Scientist: The target is an Hpt domain-containing protein from Pseudodesulfovibrio.

Target sequence: MTRDLFDDKQFLASIAYDDELAVELIDAFLEDAPRRVRDLDAALEAGRAETAAKLSHSLKGMCGVVRSDSLSRLALEMEYAGREGRLDALREKFVRFTDALDQVAGLMTAFKREH

Starting minibinder: MSLVEKRLADRIQERSIELLKEKFGEDLSPGAEEQVKEFFAENKEDFLEELLESKEPESTIVIPVDELSEDQSVSMLMINEKNNPVKVLVIKPQ

Backbone model:
Amino acid sequence: MTRDLFDDKQFLASIAYDDELAVELIDAFLEDAPRRVRDLDAALEAGRAETAAKLSHSLKGMCGVVRSDSLSRLALEMEYAGREGRLDALREKFVRFTDALDQVAGLMTAFKREH
Amino acid sequence: MSLVEKRLADRIQERSIELLKEKFGEDLSPGAEEQVKEFFAENKEDFLEELLESKEPESTIVIPVDELSEDQSVSMLMINEKNNPVKVLVIKPQ
């Protein structure tokens, strides 16, 4: 369950245990993800399904780099909902995404303190 | 591309160039490093998308280098699920 949110062992293995790179990637994620979340929220408010799908696709890629299965799966579902113009479904998944993102951010902050 | 994806792609590019230098040393053609950089500059997003979606333990990326050494080889980089190039395979032109 927590491993699905942020798999720190898999993340480190995926970058050959480069601690400095790991911290750099986490810093980039924690800086960039909130901006994309705000942009996605604005796109949903404006009813722009295609824009929301593109932002969801970007979030999926970011979440994949840091090995969050939970966030990646939600972002993929959001992307497909946006491509189909299903904004209500996308908004529901987006709420779950932001809740999970808060938890992932906490796990990543703890990770940085230990590396 | 996001900042996180850009930093990962830059690291993979660096590792690919390191592997070429390890394999060929003095025999590496003067333009080979630049050709690898051009490949990543042109294909970075597609490359990362495939890499992050793949579940295979190893993947192969062909980077066209006109004259890798005096043998006119095509460089191939094997990038596994760990996002780290682990070897260079040389394919002779057909």

Every statement about binding here rests on computed structures and outcomes, not on experiments.

What does swapping the binder's Leu8 to Ile do?

Colleague: It ranks worse, so the starting design remains our template. Leu8, in the first helix, rests against the target's Val65, whereas with Ile the prediction finds no reliable binding arrangement. Branching next to the backbone may fit this spot poorly, but there are no dependable contacts to check.

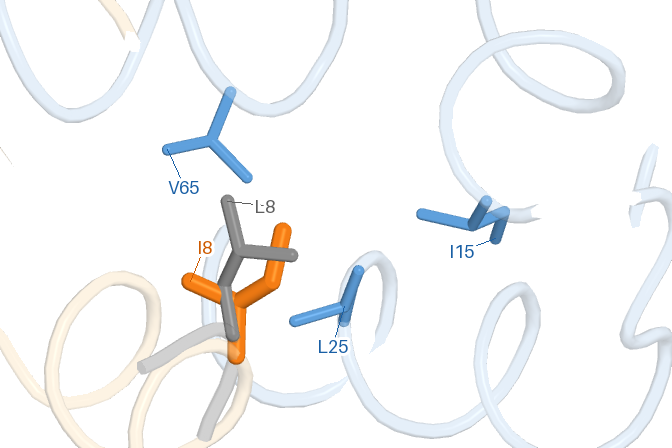
Leu8 to Ile near target Ile15, Leu25 and Val65, with the old side chain gray, the new one orange and target residues blue. Only one of the repeated predictions is pictured each time, with dashes for its possible hydrogen bonds; only those that persist from model to model count as bonds in the text.

Scientist: And Ser2 to Ile?

Colleague: Predicted affinity falls, and the template stays. Ser2, in the loop before that helix, contacts the target's Met62. With the bulkier, nonpolar Ile, the binder's placement becomes uncertain, so the cause is unclear.

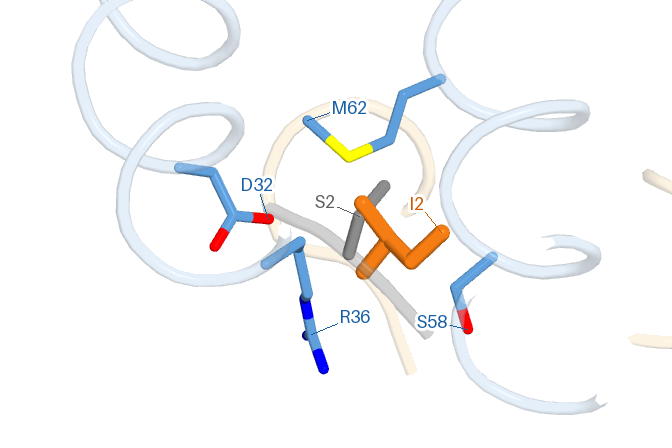
Ser2 to Ile, with target Asp32, Arg36, Ser58 and Met62.

Scientist: What about Leu77 to Asn?

Colleague: That scores far above the template and replaces it. Leu77, on the second strand, has no consistent target contact, and Asn only grazes the target's Ala16, but the whole binder shifts. Its Leu3 now meets target Glu31 and Asp32, and its Arg11 forms a salt bridge with Glu20. Binder Glu5, Leu8 and Glu53 let go of target Gly61, Val65 and Lys60, respectively. The benefit seems indirect, coming through the new pose.

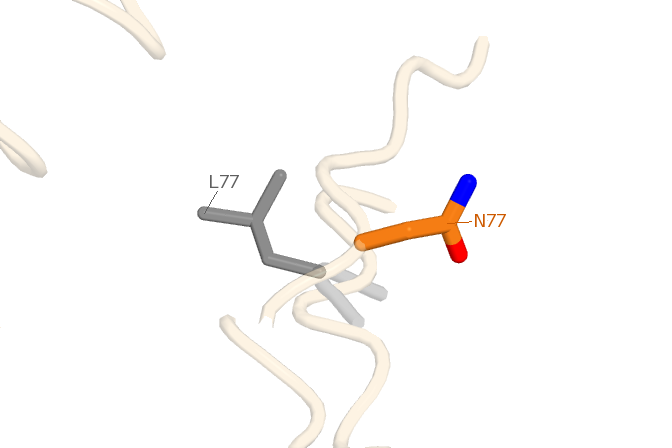
Leu77 to Asn, with the old binder laid onto the new pose and no target residue close enough to draw.

Scientist: How does Val4 to Ile fare?

Colleague: It ranks worse and is dropped. Val4, in the first helix, sits against the target's hydrophobic Ala28, Phe29 and Val65. Ile keeps the latter two and trades Ala28 for Leu25 and Met62. Despite new contacts elsewhere, the extra carbon may be too much for a snug site.

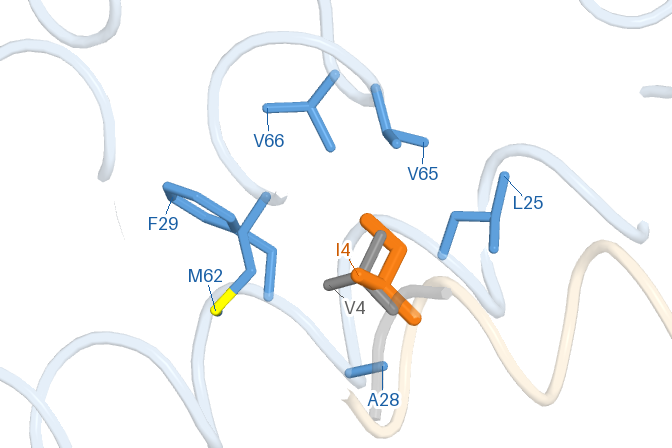
Val4 to Ile among target Leu25, Ala28, Phe29, Met62, Val65 and Val66.

Scientist: Suppose we combine Ser2 to Asn with Arg11 to Tyr.

Colleague: Predicted affinity rises, and both swaps enter the template. Asn2 touches the target's Met62, as Ser did. In the first helix, Arg11 lies on target Leu21 and forms salt bridges with Asp18 and Glu20. Tyr gives up those bridges but hydrogen-bonds to Asp18 and lies against both it and Leu21. A ring with a hydroxyl plausibly suits this partly greasy, partly acidic patch, though neither swap can take sole credit.

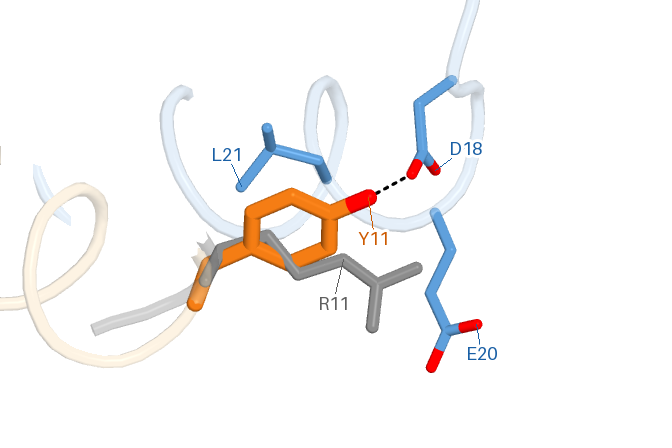
Arg11 to Tyr, with target Asp18, Glu20 and Leu21.

Scientist: What does Val4 to Ile do on this template?

Colleague: It scores far below, so Val stays. Both side chains touch the target's Ala28, Phe29, Met62 and Val65. The contacts alone don't explain the drop, though crowding would.

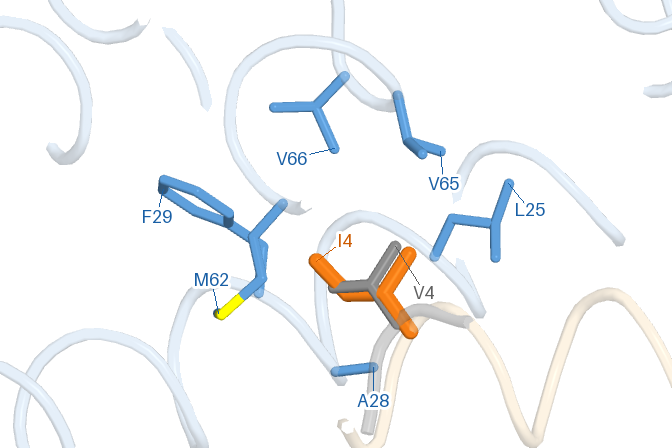
Val4 to Ile on the updated template, with target Leu25, Ala28, Phe29, Met62, Val65 and Val66.

Scientist: And Leu3 to Phe?

Colleague: It ranks about level, and we keep Leu. At the start of the helix, either residue lies along the target's Ala28, Glu31 and Asp32, with a backbone hydrogen bond to Asp32. Phe also reaches Arg35, and binder Arg7 gains a salt bridge to target Glu24, but this polar surface apparently offers a larger ring little reward.

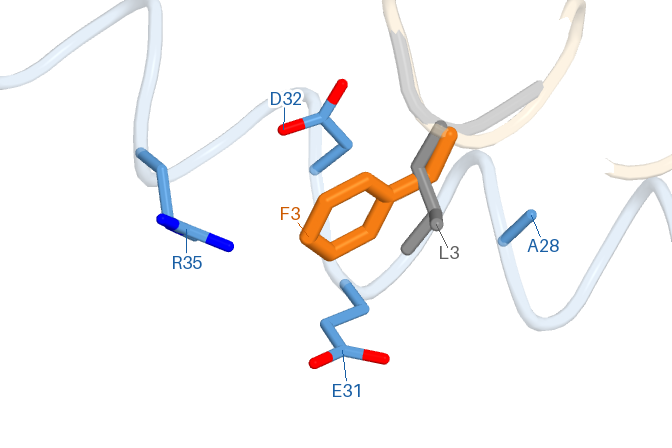
Leu3 to Phe, with target Ala28, Glu31, Asp32 and Arg35.

Scientist: How about Leu8 to Phe?

Colleague: Predicted affinity is essentially unchanged, as is the template. Leu8 now only brushes the target's Leu21 and Leu25, while Phe settles against Ile15 and Val65. The binder regains its contacts with target Gly61 and Lys60, but loses hydrogen bonds to Asp18 and Ser14, among other changes. Gains and losses may cancel.

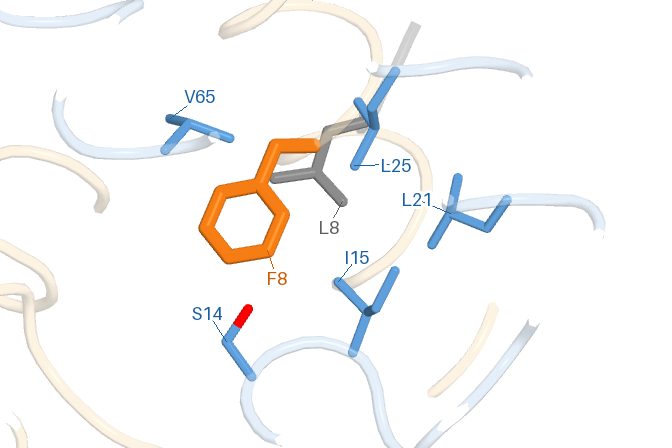
Leu8 to Phe, with target Ser14, Ile15, Leu21, Leu25 and Val65.

Scientist: What happens with Asn2 to His?

Colleague: The calculation strongly disfavors it, so Asn remains. His keeps the contact with target Met62, hydrogen-bonds to its backbone and reaches Arg36 and Ser58. Those additions don't account for a drop; perhaps the ring is too bulky here.

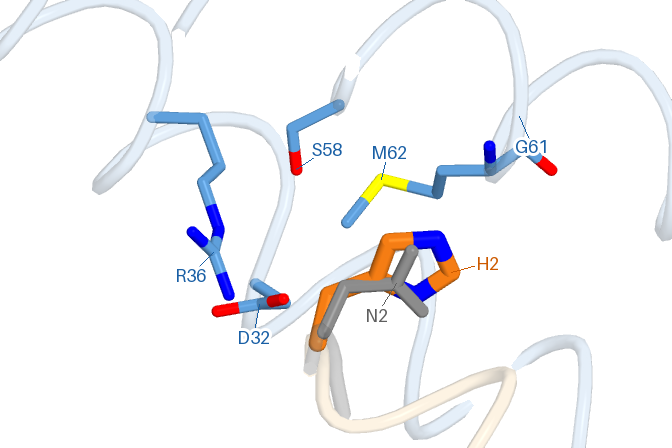
Asn2 to His, with target Asp32, Arg36, Ser58, Gly61 and Met62.

Scientist: And Arg7 to Asn?

Colleague: It scores about even and isn't adopted. Arg7, in the first helix, lies along the target's Glu24 and Leu25 and hydrogen-bonds to the Glu24 backbone. The shorter Asn merely skims them and Ala28, and binder Lys82 comes near the like-charged target Lys60. Arg's contacts seem to contribute little.

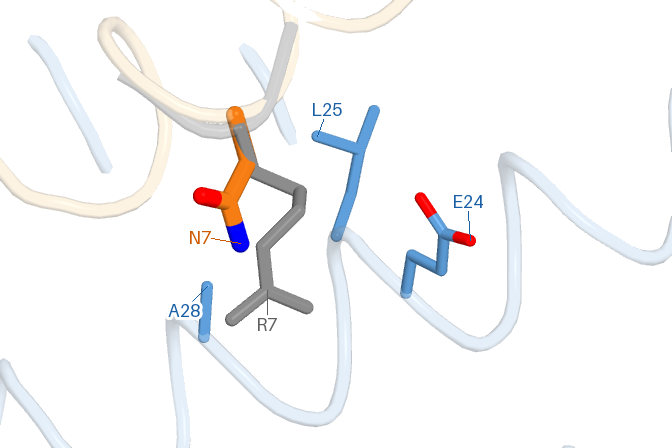
Arg7 to Asn, with target Glu24, Leu25 and Ala28.

Scientist: What about Asn2 to Ile?

Colleague: That is expected to reduce affinity sharply, and we discard it. Ile touches the target's Arg36 as well as Met62, but the binder's neighboring Leu3 loses its contact with Glu31 and its backbone hydrogen bond to Asp32. A branched, nonpolar residue may unsettle the start of the helix.

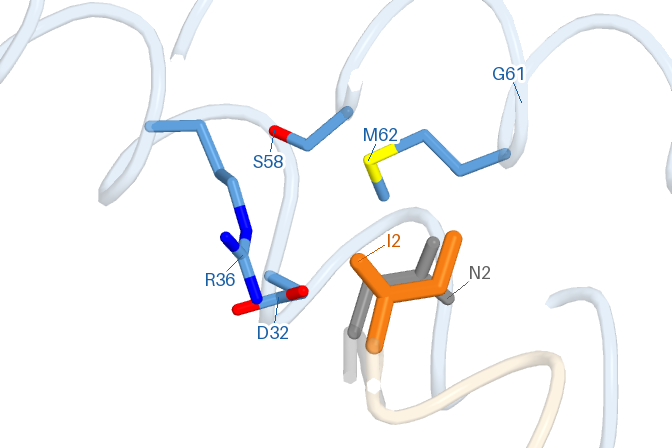
Asn2 to Ile, with target Asp32, Arg36, Ser58, Gly61 and Met62.

Scientist: How does Arg7 to Lys compare?

Colleague: The ranking hardly moves, so Arg stays. Lys keeps the charge but loses the hydrogen bond to target Glu24 and makes only glancing contact with Leu25 and Ala28. As Asn fares similarly, neither that bond nor the charge looks essential.

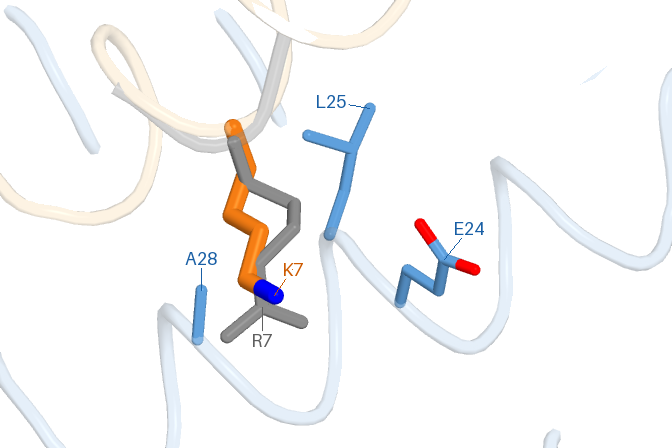
Arg7 to Lys, with target Glu24, Leu25 and Ala28.

Scientist: And Met1 to Tyr together with Tyr11 to His?

Colleague: The design ranks far worse, and neither swap is kept. At the binder's tip, Met and Tyr both just graze the target's Arg36. His11 still touches target Leu21 but loses Asp18. The pose shifts, and although binder Arg7 gains contacts, Ile79 loses its hydrogen bonds to target Ser14 and Arg67. His may be too short to reach Asp18, but the two effects can't be separated.

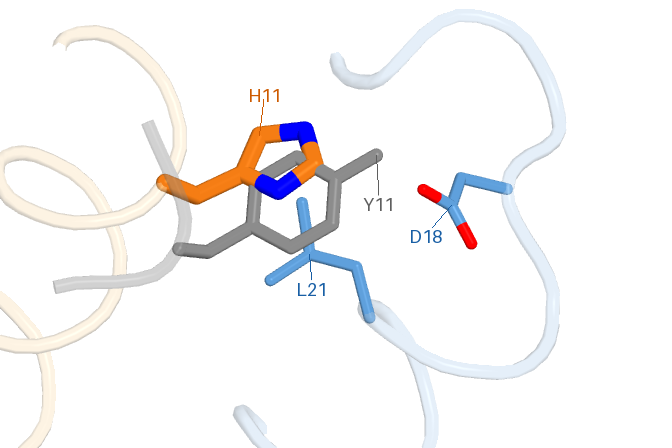
Tyr11 to His, with target Asp18 and Leu21.

Scientist: What does Glu81 to Leu do?

Colleague: It is expected to enhance affinity and joins the template. Both residues contact the target's Gly64 from the loop after the second strand, and binder Asn83 now hydrogen-bonds to target Arg67. Glycine offers no partner for a charge, so a nonpolar side chain is probably easier to bury there.

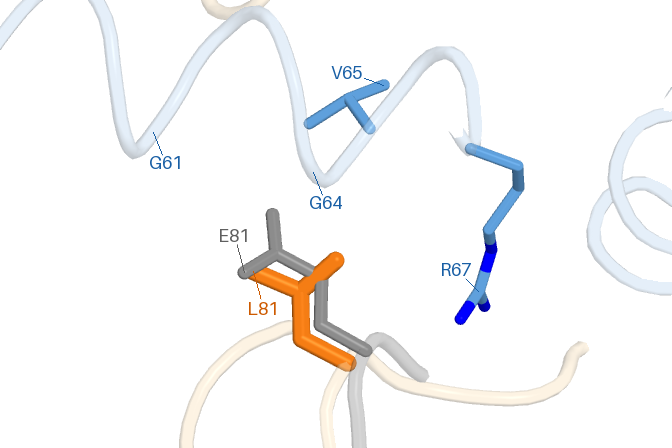
Glu81 to Leu, with target Gly61, Gly64, Val65 and Arg67.

Scientist: And Met78 to Phe?

Colleague: The calculation favors it, so we carry it forward. Met78, on the second strand, scarcely reaches the target's Ser14 and Ile15, whereas Phe rests against Ile15. The broad ring likely covers that hydrophobic side chain better, outweighing binder Arg7's lost contact with target Leu25.

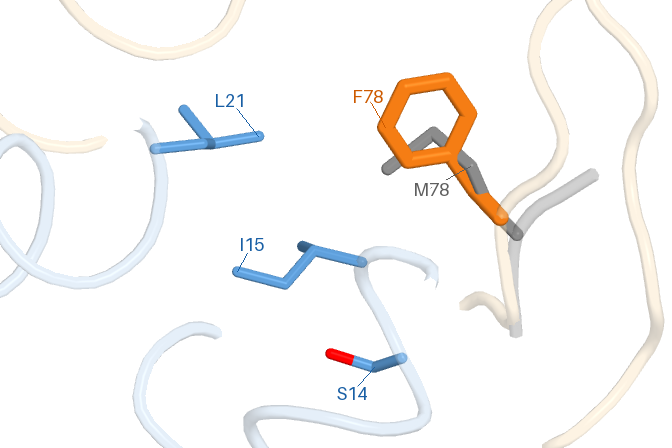
Met78 to Phe, with target Ser14, Ile15 and Leu21.

Scientist: What about Val4 to Met?

Colleague: Predicted affinity falls steeply, and Val is retained. Met keeps all of Val's target partners and adds Val66, but binder Leu52, in the second helix, loses target Val65. As with Ile, a larger side chain seems to overfill the site.

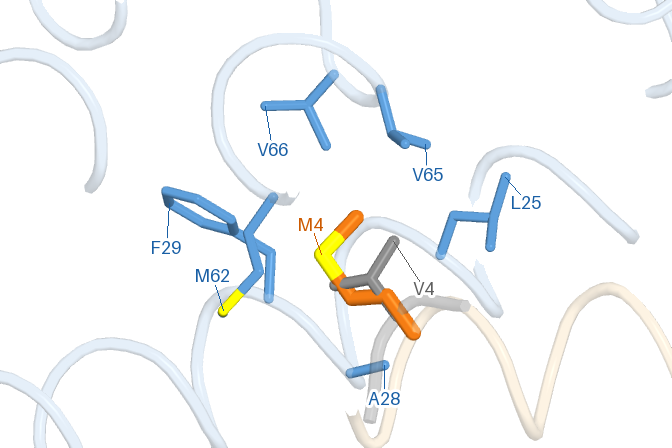
Val4 to Met, with target Leu25, Ala28, Phe29, Met62, Val65 and Val66.

Scientist: Which design comes out on top?

Colleague: The one carrying Ser2 to Asn, Arg11 to Tyr, Leu77 to Asn, Met78 to Phe and Glu81 to Leu. It ranks far better than the start, with a confidently predicted interface.

Final sequence: MNLVEKRLADYIQERSIELLKEKFGEDLSPGAEEQVKEFFAENKEDFLEELLESKEPESTIVIPVDELSEDQSVSMNFINLKNNPVKVLVIKPQ

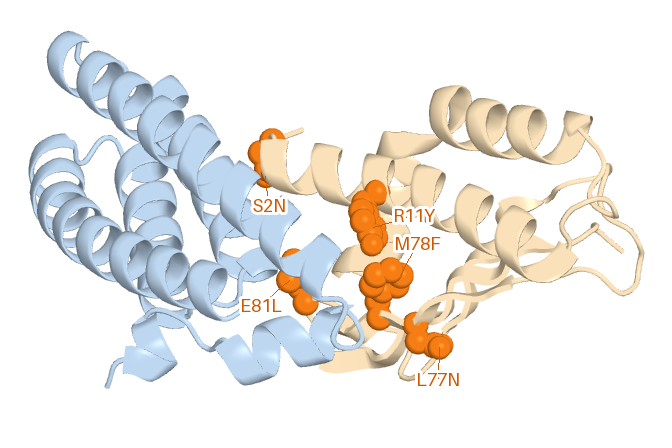
The final complex, with the target pale blue, the binder pale orange and side chains that differ from the start as orange spheres.

Scientist: So what does this target want from a binder?

Colleague: The predictions favor a compact Val4 against the target's Ala28, Phe29, Met62 and Val65, supported by hydrophobic binder residues: Leu3 on Ala28, Leu8 on Leu21 and Leu25, and Leu52 on Val65. They also favor a small polar residue at binder position 2 and Tyr11 across target Asp18 and Leu21, though Asn2 and Tyr11 arrive as a pair.

Further along the binder, they favor polar Asn77, apparently for the pose, aromatic Phe78 on target Ile15, and nonpolar Leu81 over Gly64 and Val65. Hydrogen bonds link binder Ile79 to target Ser14, and Ile79, Asn80 and Asn83 to Arg67.

Binder position 7 tolerates Asn or Lys, and positions 3 and 8 accept Phe without gain. The predictions argue against Ile or Met at 4, Ile or His at 2, Tyr1 combined with His11 and, at least in the starting design, Ile at 8. At positions 2 and 4, reaching more target residues is no substitute for fitting.